Our target was a PIN domain ribonuclease of the VapC toxin family, from Thermoprotei. The site lay across several helices and their adjoining loops, where hydrophobic side chains mingle with lysines and acidic residues.

The target's sequence: MSKLLFDASSLIYALKLKKIDLLYGSYVQQLTIYEALNAIWKETYLTKTLNPEETNKIIDVIKDILEYVTILTISTKETRIFEKAIELGITVYDASYIVLAEENNLTLVTEDNKLKEKAEKIVKTKTIKDLVKTS

The starting minibinder, 66 residues long: NNAIRRKMSLLELIANPSLTDEELVGFIKERLLRRPRARAMPEAELDRKARRILRHDKAFASVRFN

The predicted pose of the binder on its target:
């Protein structure tokens, strides 16, 4: 079974589709957590598409998921990430997903088309739609 | 049947009116035990975590997160 690394876009989309089972046993990084919380904060505070009660329920589920994923760190990989970002003309945030996926033999799962286009030249890359279609 | 239900998502199982909370807890425990870390967990702790997950997933099932 392929080991999956989710970015924030794919984590959020899995939540919106109620396909949270895809996330259990998978991988994220610390950056993913910040980005996902910030996305939920925007929907609660800025766009107000979520109310606080709904937000609390989503955060409870995220907390459960985080107990059952591997949270990767970029420690020791800083130079490689910086060089990859320069090589591909992308942010260090996006490059960190590529480097982490490559070094840990993971399939990157993302809904960000710009990241997907750069990443798929280097690592196996899928969308949530790809995962649901094959399951 | 259990083989089909093991392939269903937890939220699909929660929506099934023929399943009891005890059956749902059982399915959650099966998913957790696929991980080696959970196999070392005392049964009482595994049970508490599974029931917490069920409570959270039930609450989340009705959230419109678009």
């Amino acid at each position: 079974m392929s080991k999956l690394l989710f970015d924030a876009s794919s984590l959020i989309y899995a939540l919106k589709l109620k396909k949270i089972d895809l996330l259990y046993g998978s991988y994220v990084q610390q950056l993913t957590i910040y980005e996902a919380l910030n996305a939920i904060w925007k929907e609660t505070y800025l766009t107000k598409t979520l109310n606080p009660e709904e937000t609390n329920k989503i955060i409870d589920v995220i907390k459960d998921i985080l107990e059952y994923v591997t949270i990767l760190t970029i420690s020791t990989k800083e130079t490689r990430i910086f060089e990859k970002a320069i090589e591909l003309g992308i942010t260090v945030y996006d490059a960190s997903y590529i480097v982490l996926a490559e070094e840990n033999n993971l399939t990157l799962v993302t809904e960000d088309n710009k990241l997907k286009e750069k990443a798929e030249k280097i690592v196996k890359t899928k969308t949530i739609k790809d995962l649901v279609k094959t399951s | 049947n259990n083989a089909i239900r093991r392939k269903m998502s937890l939220l699909e199982l929660i929506a099934n009116p023929s399943l009891t909370d005890e059956e749902l807890v059982g399915f959650i425990k099966e998913r957790l035990l696929r991980r080696p870390r959970a196999r070392a967990m005392p049964e009482a702790e595994l049970d508490r975590k599974a029931r917490r997950i069920l409570r959270h997933d039930k609450a989340f099932a009705s959230v419109r997160f678009n």

The binder's second and third helices met the target around K18, K19 and D21 and reached across to Y68. Its fifth helix ran along the target from K57 to Y68, and its tail lay by the target's L15, K16 and I58. Every structure and every effect on binding described here came from computation, not from experiment.

Each round modified the best design so far, the baseline. Changes always refer to the binder.

We began with S9I, and predicted binding was sharply reduced. The serine, in a loop, had only grazed the target's D21, yet with isoleucine the binder could not be placed reliably. So faint a contact does not explain the loss.

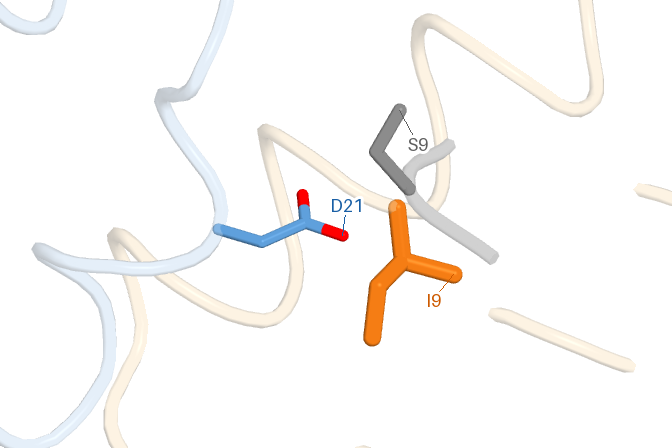
S9I, laid onto the earlier pose near the target's D21, with the old side chain in gray, the new one in orange and target residues in blue. Only one of the repeated predictions is pictured each time, with dashes for its possible hydrogen bonds; the description keeps to bonds found in a majority of the models.

In round two, R31E/R37Y/R52Y, the modelled interface deteriorated badly. The binder's R31 had formed a salt bridge with the target's D21, and its R52 with the target's D64 and E67. Those pairings vanished, although E31 leaned on the target's Y24 and Y37 hydrogen-bonded to the backbone of its E67. Removing positive charge opposite acidic residues probably hurt, but no single change could be blamed.

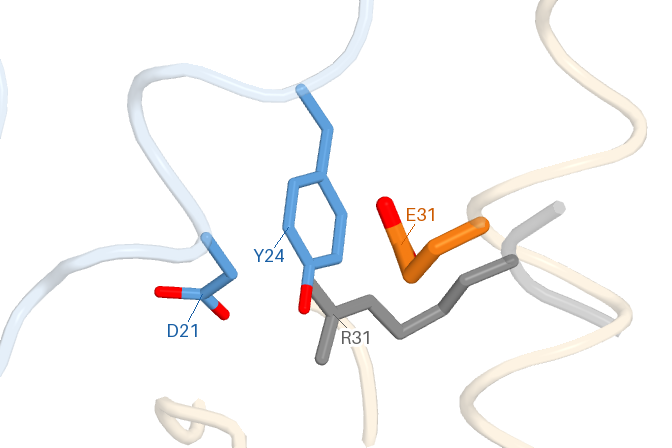
R31E beside the target's D21 and Y24.

Next came S9V/R37M/H56R, with much lower predicted affinity. The binder's S9 and R37 had hardly engaged the target, whereas its H56 lay against the target's D60 and D64 and hydrogen-bonded to the latter. The variant gave no trustworthy arrangement from which to read new contacts.

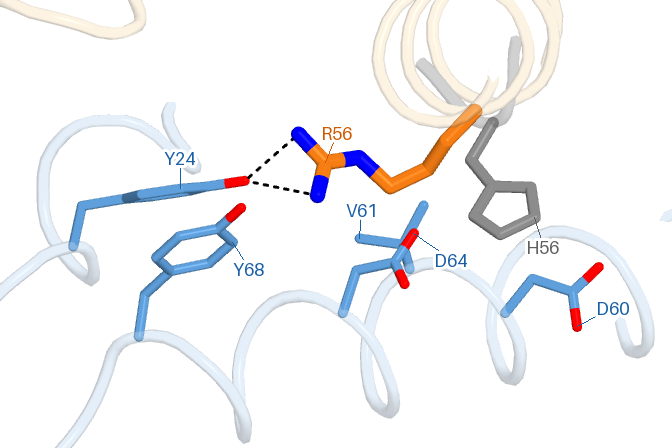
H56R with the target's Y24, D60, V61, D64 and Y68.

Round four, R52D/I53R/A59D, was predicted to weaken binding greatly. Along the binder's fifth helix, R52 had paired with the target's D64 and E67, I53 had touched its D64 and Y68, and A59 its K57. No dependable binding mode remained. An aspartate at 52 may have been repelled by the acids opposite, though that change was not isolated.

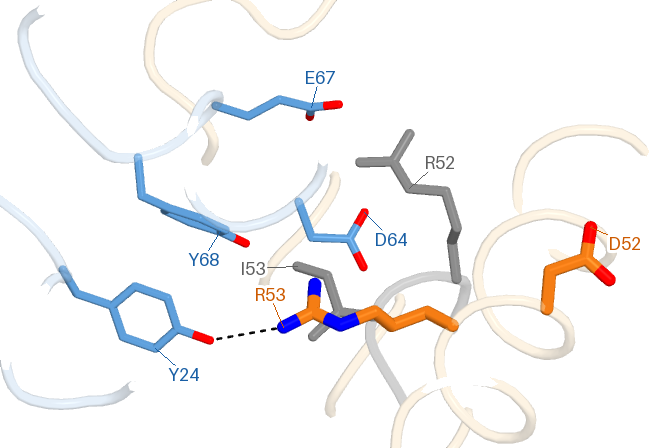
I53R and R52D with the target's Y24, D64, E67 and Y68.

With F60N, predicted affinity was far lower. The phenylalanine had nestled among the target's L15, K18, I58 and V61, and without it the binder's position became uncertain. A small polar amide presumably could not replace an aromatic ring on this largely greasy patch.

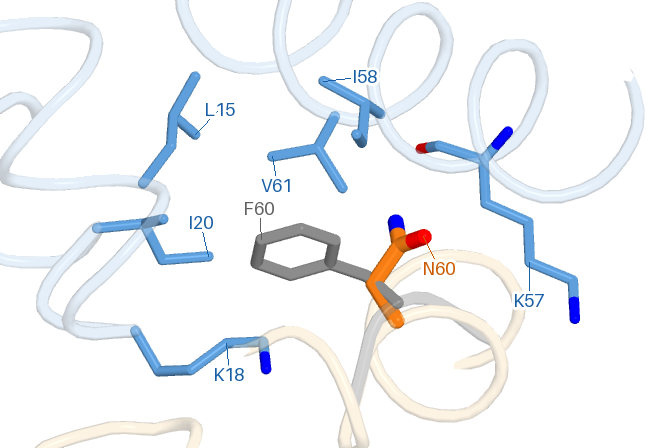
F60N, laid onto the earlier pose, among the target's L15, K18, I20, K57, I58 and V61.

Round six brought H56Y, and the modelled interface deteriorated markedly. Tyrosine still rested against the target's D60 and D64, but histidine's hydrogen bond to D64 was gone. Apparently a ring alone was not enough here.

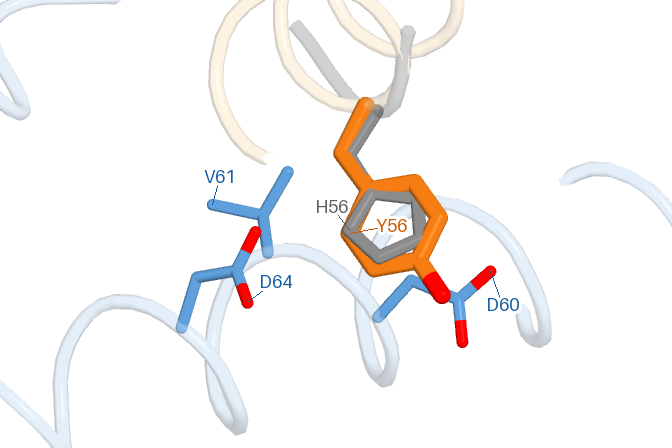
H56Y beside the target's D60, V61 and D64.

Round seven brought D57L, and predicted binding was improved. The aspartate, on the fifth helix, had held a negative charge near the target's own D64. Leucine instead settled against the target's I20 and V61, likely trading repulsion for hydrophobic contact. Elsewhere, the binder's R34 gained a hydrogen bond to the backbone of the target's D21, and its R35 shifted a hydrogen bond along the target backbone from Y68 to V69. The D57L variant became the baseline.

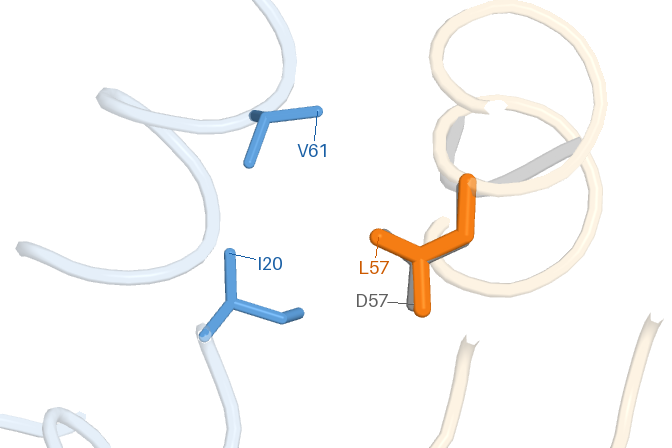
D57L beside the target's I20 and V61.

On that background, H56R alone gave much lower predicted affinity. Arginine kept histidine's packing and formed salt bridges with the target's D60 and D64, but it also approached the target's positively charged K63. Together with the tyrosine result, this suggested that the spot suited histidine's compact shape and particular hydrogen bond.

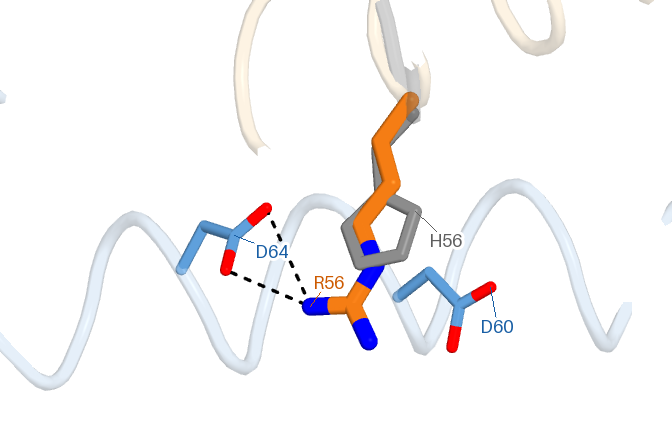
H56R beside the target's D60 and D64.

Round nine combined L11Q/R34F/F65I, and predicted binding was reduced. Glutamine preserved leucine's contact with the target's K18, while F34 gave up the bond to the target's D21 backbone. In the tail, I65 still met the target's L15, K16 and I58 but no longer its I12, E43 or L50. That smaller footprint was a plausible cause, entangled with the other changes.

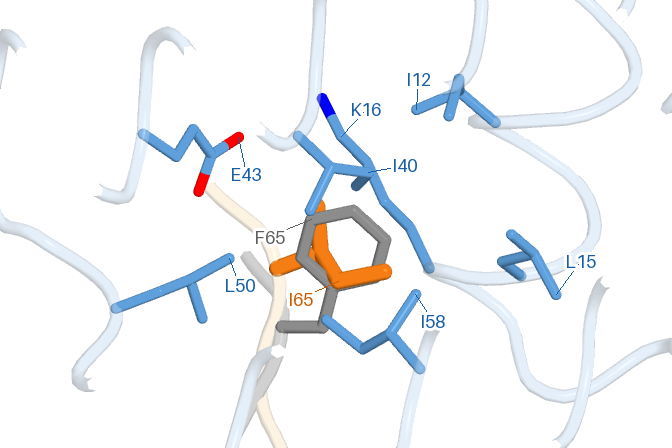
F65I with the target's I12, L15, K16, I40, E43, L50 and I58.

Then I53R was predicted to weaken binding. Isoleucine had simply rested on the target's D64; arginine added a salt bridge to its E67 and a hydrogen bond to its Y68. Across the interface, however, the binder's E12 lost its salt bridge to the target's K19, and the binder's L32 left the target's Y24. The local gains may have come at the expense of the overall fit.

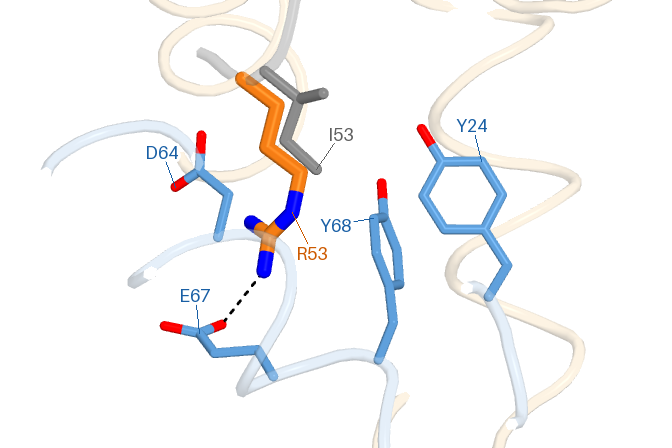
I53R with the target's Y24, D64, E67 and Y68.

In round eleven, F65L lowered predicted affinity. Leucine touched the target's K16, I40 and L50, losing phenylalanine's contacts with I12, L15, E43 and I58. As with isoleucine earlier, a smaller aliphatic side chain seemed unable to span the surface that the ring covered.

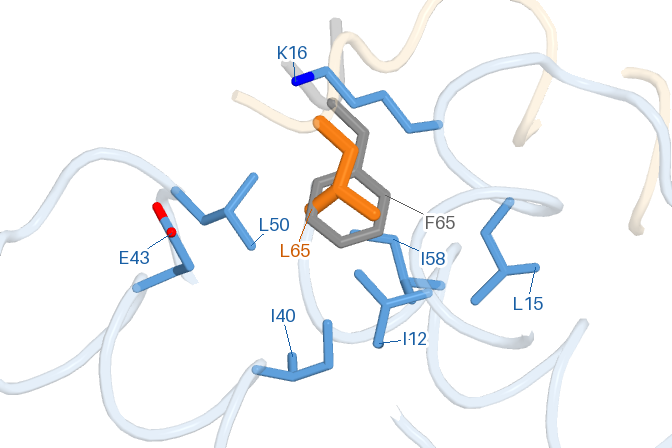
F65L with the target's I12, L15, K16, I40, E43, L50 and I58.

With R34Y, predicted binding was essentially unchanged. Arginine's hydrogen bond to the backbone of the target's D21 disappeared, and tyrosine found no lasting partner. The bond seemed dispensable in this setting, and the baseline stayed as it was.

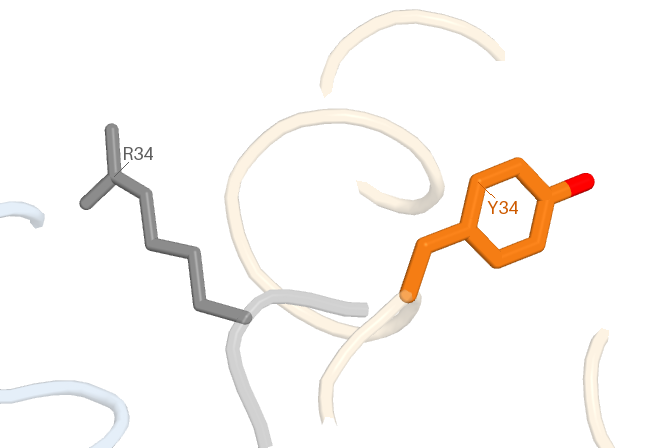
R34Y, with the old binder laid onto the new pose and no target residue near enough to draw.

Round thirteen was V63E, and the modelled interface deteriorated severely. This tail valine had lain against the target's E54, K57 and I58. Glutamate kept the backbone hydrogen bond to the target's K18 and made a salt bridge with K57, but lost I58 and sat close to the acidic E54. Repulsion and lost hydrophobic contact probably outweighed the new pairing.

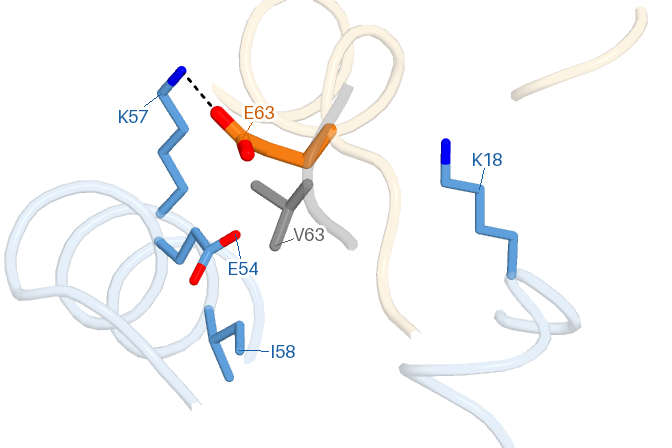
V63E among the target's K18, E54, K57 and I58.

Then came R34N/R35H/N66H, and the modelled interface improved. The binder's N34 lost the bond to the target's D21 and only brushed its Y24 and G25. Histidine at 35 retained arginine's contacts with the target's Y68 and V69 and added G25, while histidine at 66 kept a backbone hydrogen bond to the target's K16. The binder's R37 and M41 now engaged the target's E67 and Y68, respectively. Closer seating of this stretch may explain the gain, though no one change could claim it. All three joined D57L in the baseline.

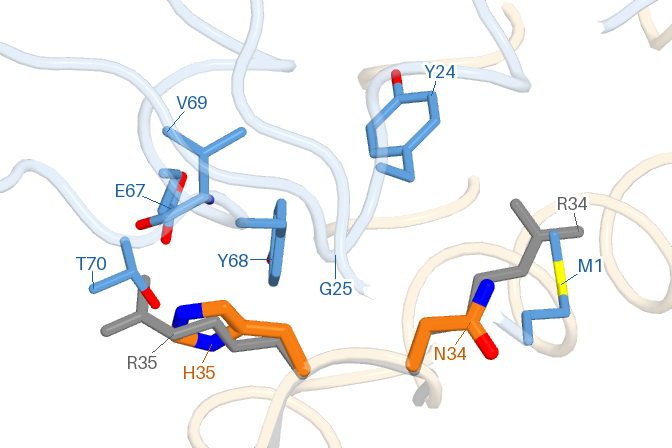
R35H and R34N with the target's M1, Y24, G25, E67, Y68, V69 and T70.

Round fifteen, M8D, left predicted affinity about the same. Methionine and aspartate alike only skimmed the target's D21, suggesting a peripheral position. A salt bridge appeared between the binder's R52 and the target's E67 without evident benefit, and the change was not kept.

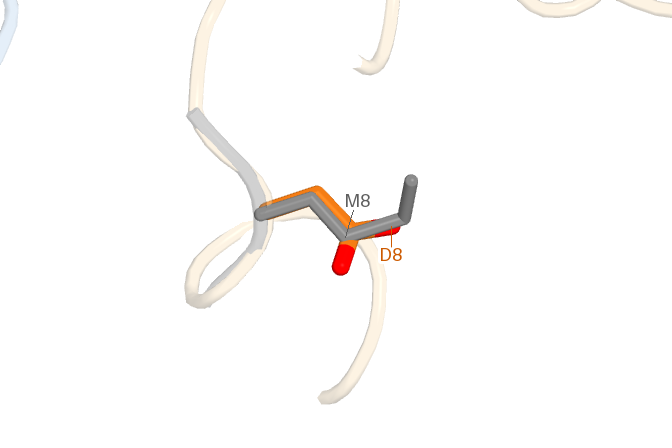
M8D, with no target residue near enough to draw.

Next, N34R was predicted to strengthen binding. Where asparagine had made only glancing contact, arginine restored the hydrogen bond to the target's D21 backbone. The binder's H35 also left the target's G25 and hydrogen-bonded to its T70. Because replacing R34 with tyrosine had cost little earlier, arginine's value may depend on neighbors such as H35. This change was carried forward.

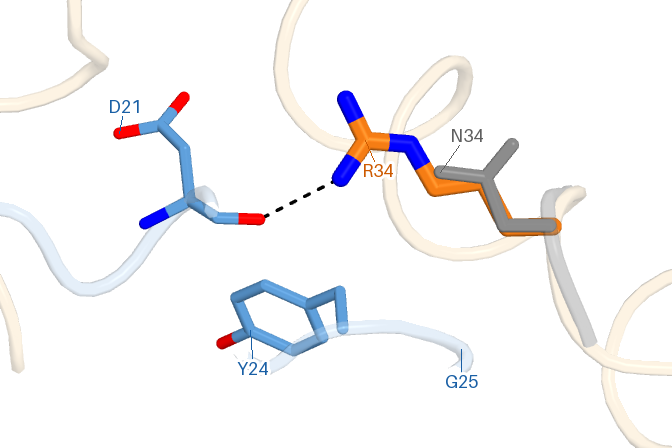
N34R beside the target's D21, Y24 and G25.

With L32V, predicted binding was reduced. Valine still touched the target's Y24 and Y68, as leucine had. But the binder's R31 slipped off Y24, and its R34 and H35 lost their hydrogen bonds to the target backbone. The shorter, beta-branched side chain may have altered how the third helix sat.

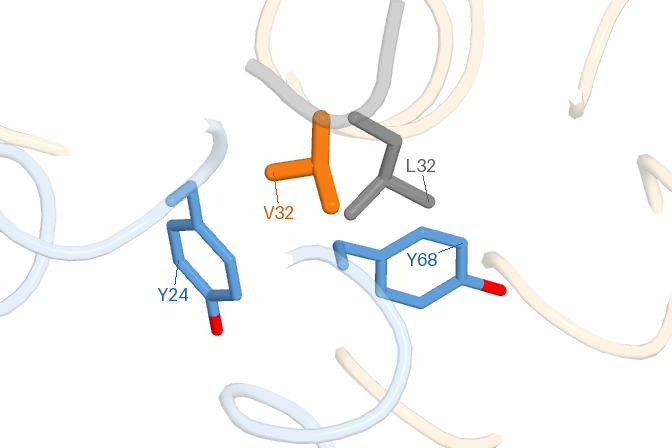
L32V beside the target's Y24 and Y68.

The best design overall was therefore the one from round sixteen. It differed from the start by R35H/D57L/N66H, with far higher predicted affinity and a confidently modelled interface.

Its sequence: NNAIRRKMSLLELIANPSLTDEELVGFIKERLLRHPRARAMPEAELDRKARRILRHLKAFASVRFH

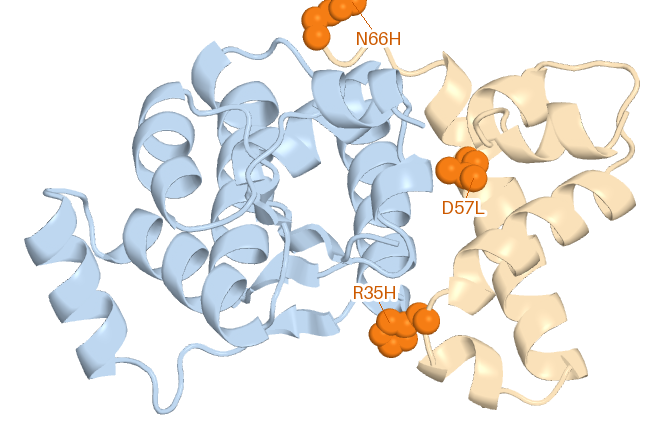
The whole final complex, with the target in pale blue, the binder in pale orange and side chains that differ from the start as orange spheres.

So what did this target want from a binder? The predictions favored a hydrophobic core to the interface: phenylalanines at binder positions 60 and 65, valine at 63 and leucine at 57, covering the target around L15, I20, I58 and V61. They favored histidine at 56, facing the target's D60 and D64, and isoleucine over arginine at 53. Toward the target's D21, Y24 and Y68, they preferred leucine at binder position 32 and arginine at 34 alongside histidine at 35. Arginines at 31 and 52 looked worth keeping, though that evidence, like that for histidines at 35 and 66, came only from combined changes.

The predictions argued against acidic side chains near the target's D64 or E54, smaller substitutes for either phenylalanine, and isoleucine in place of the binder's S9. They also cautioned against trusting a salt bridge for its own sake: new ones at binder positions 53, 56 and 63 each came with weaker predicted binding.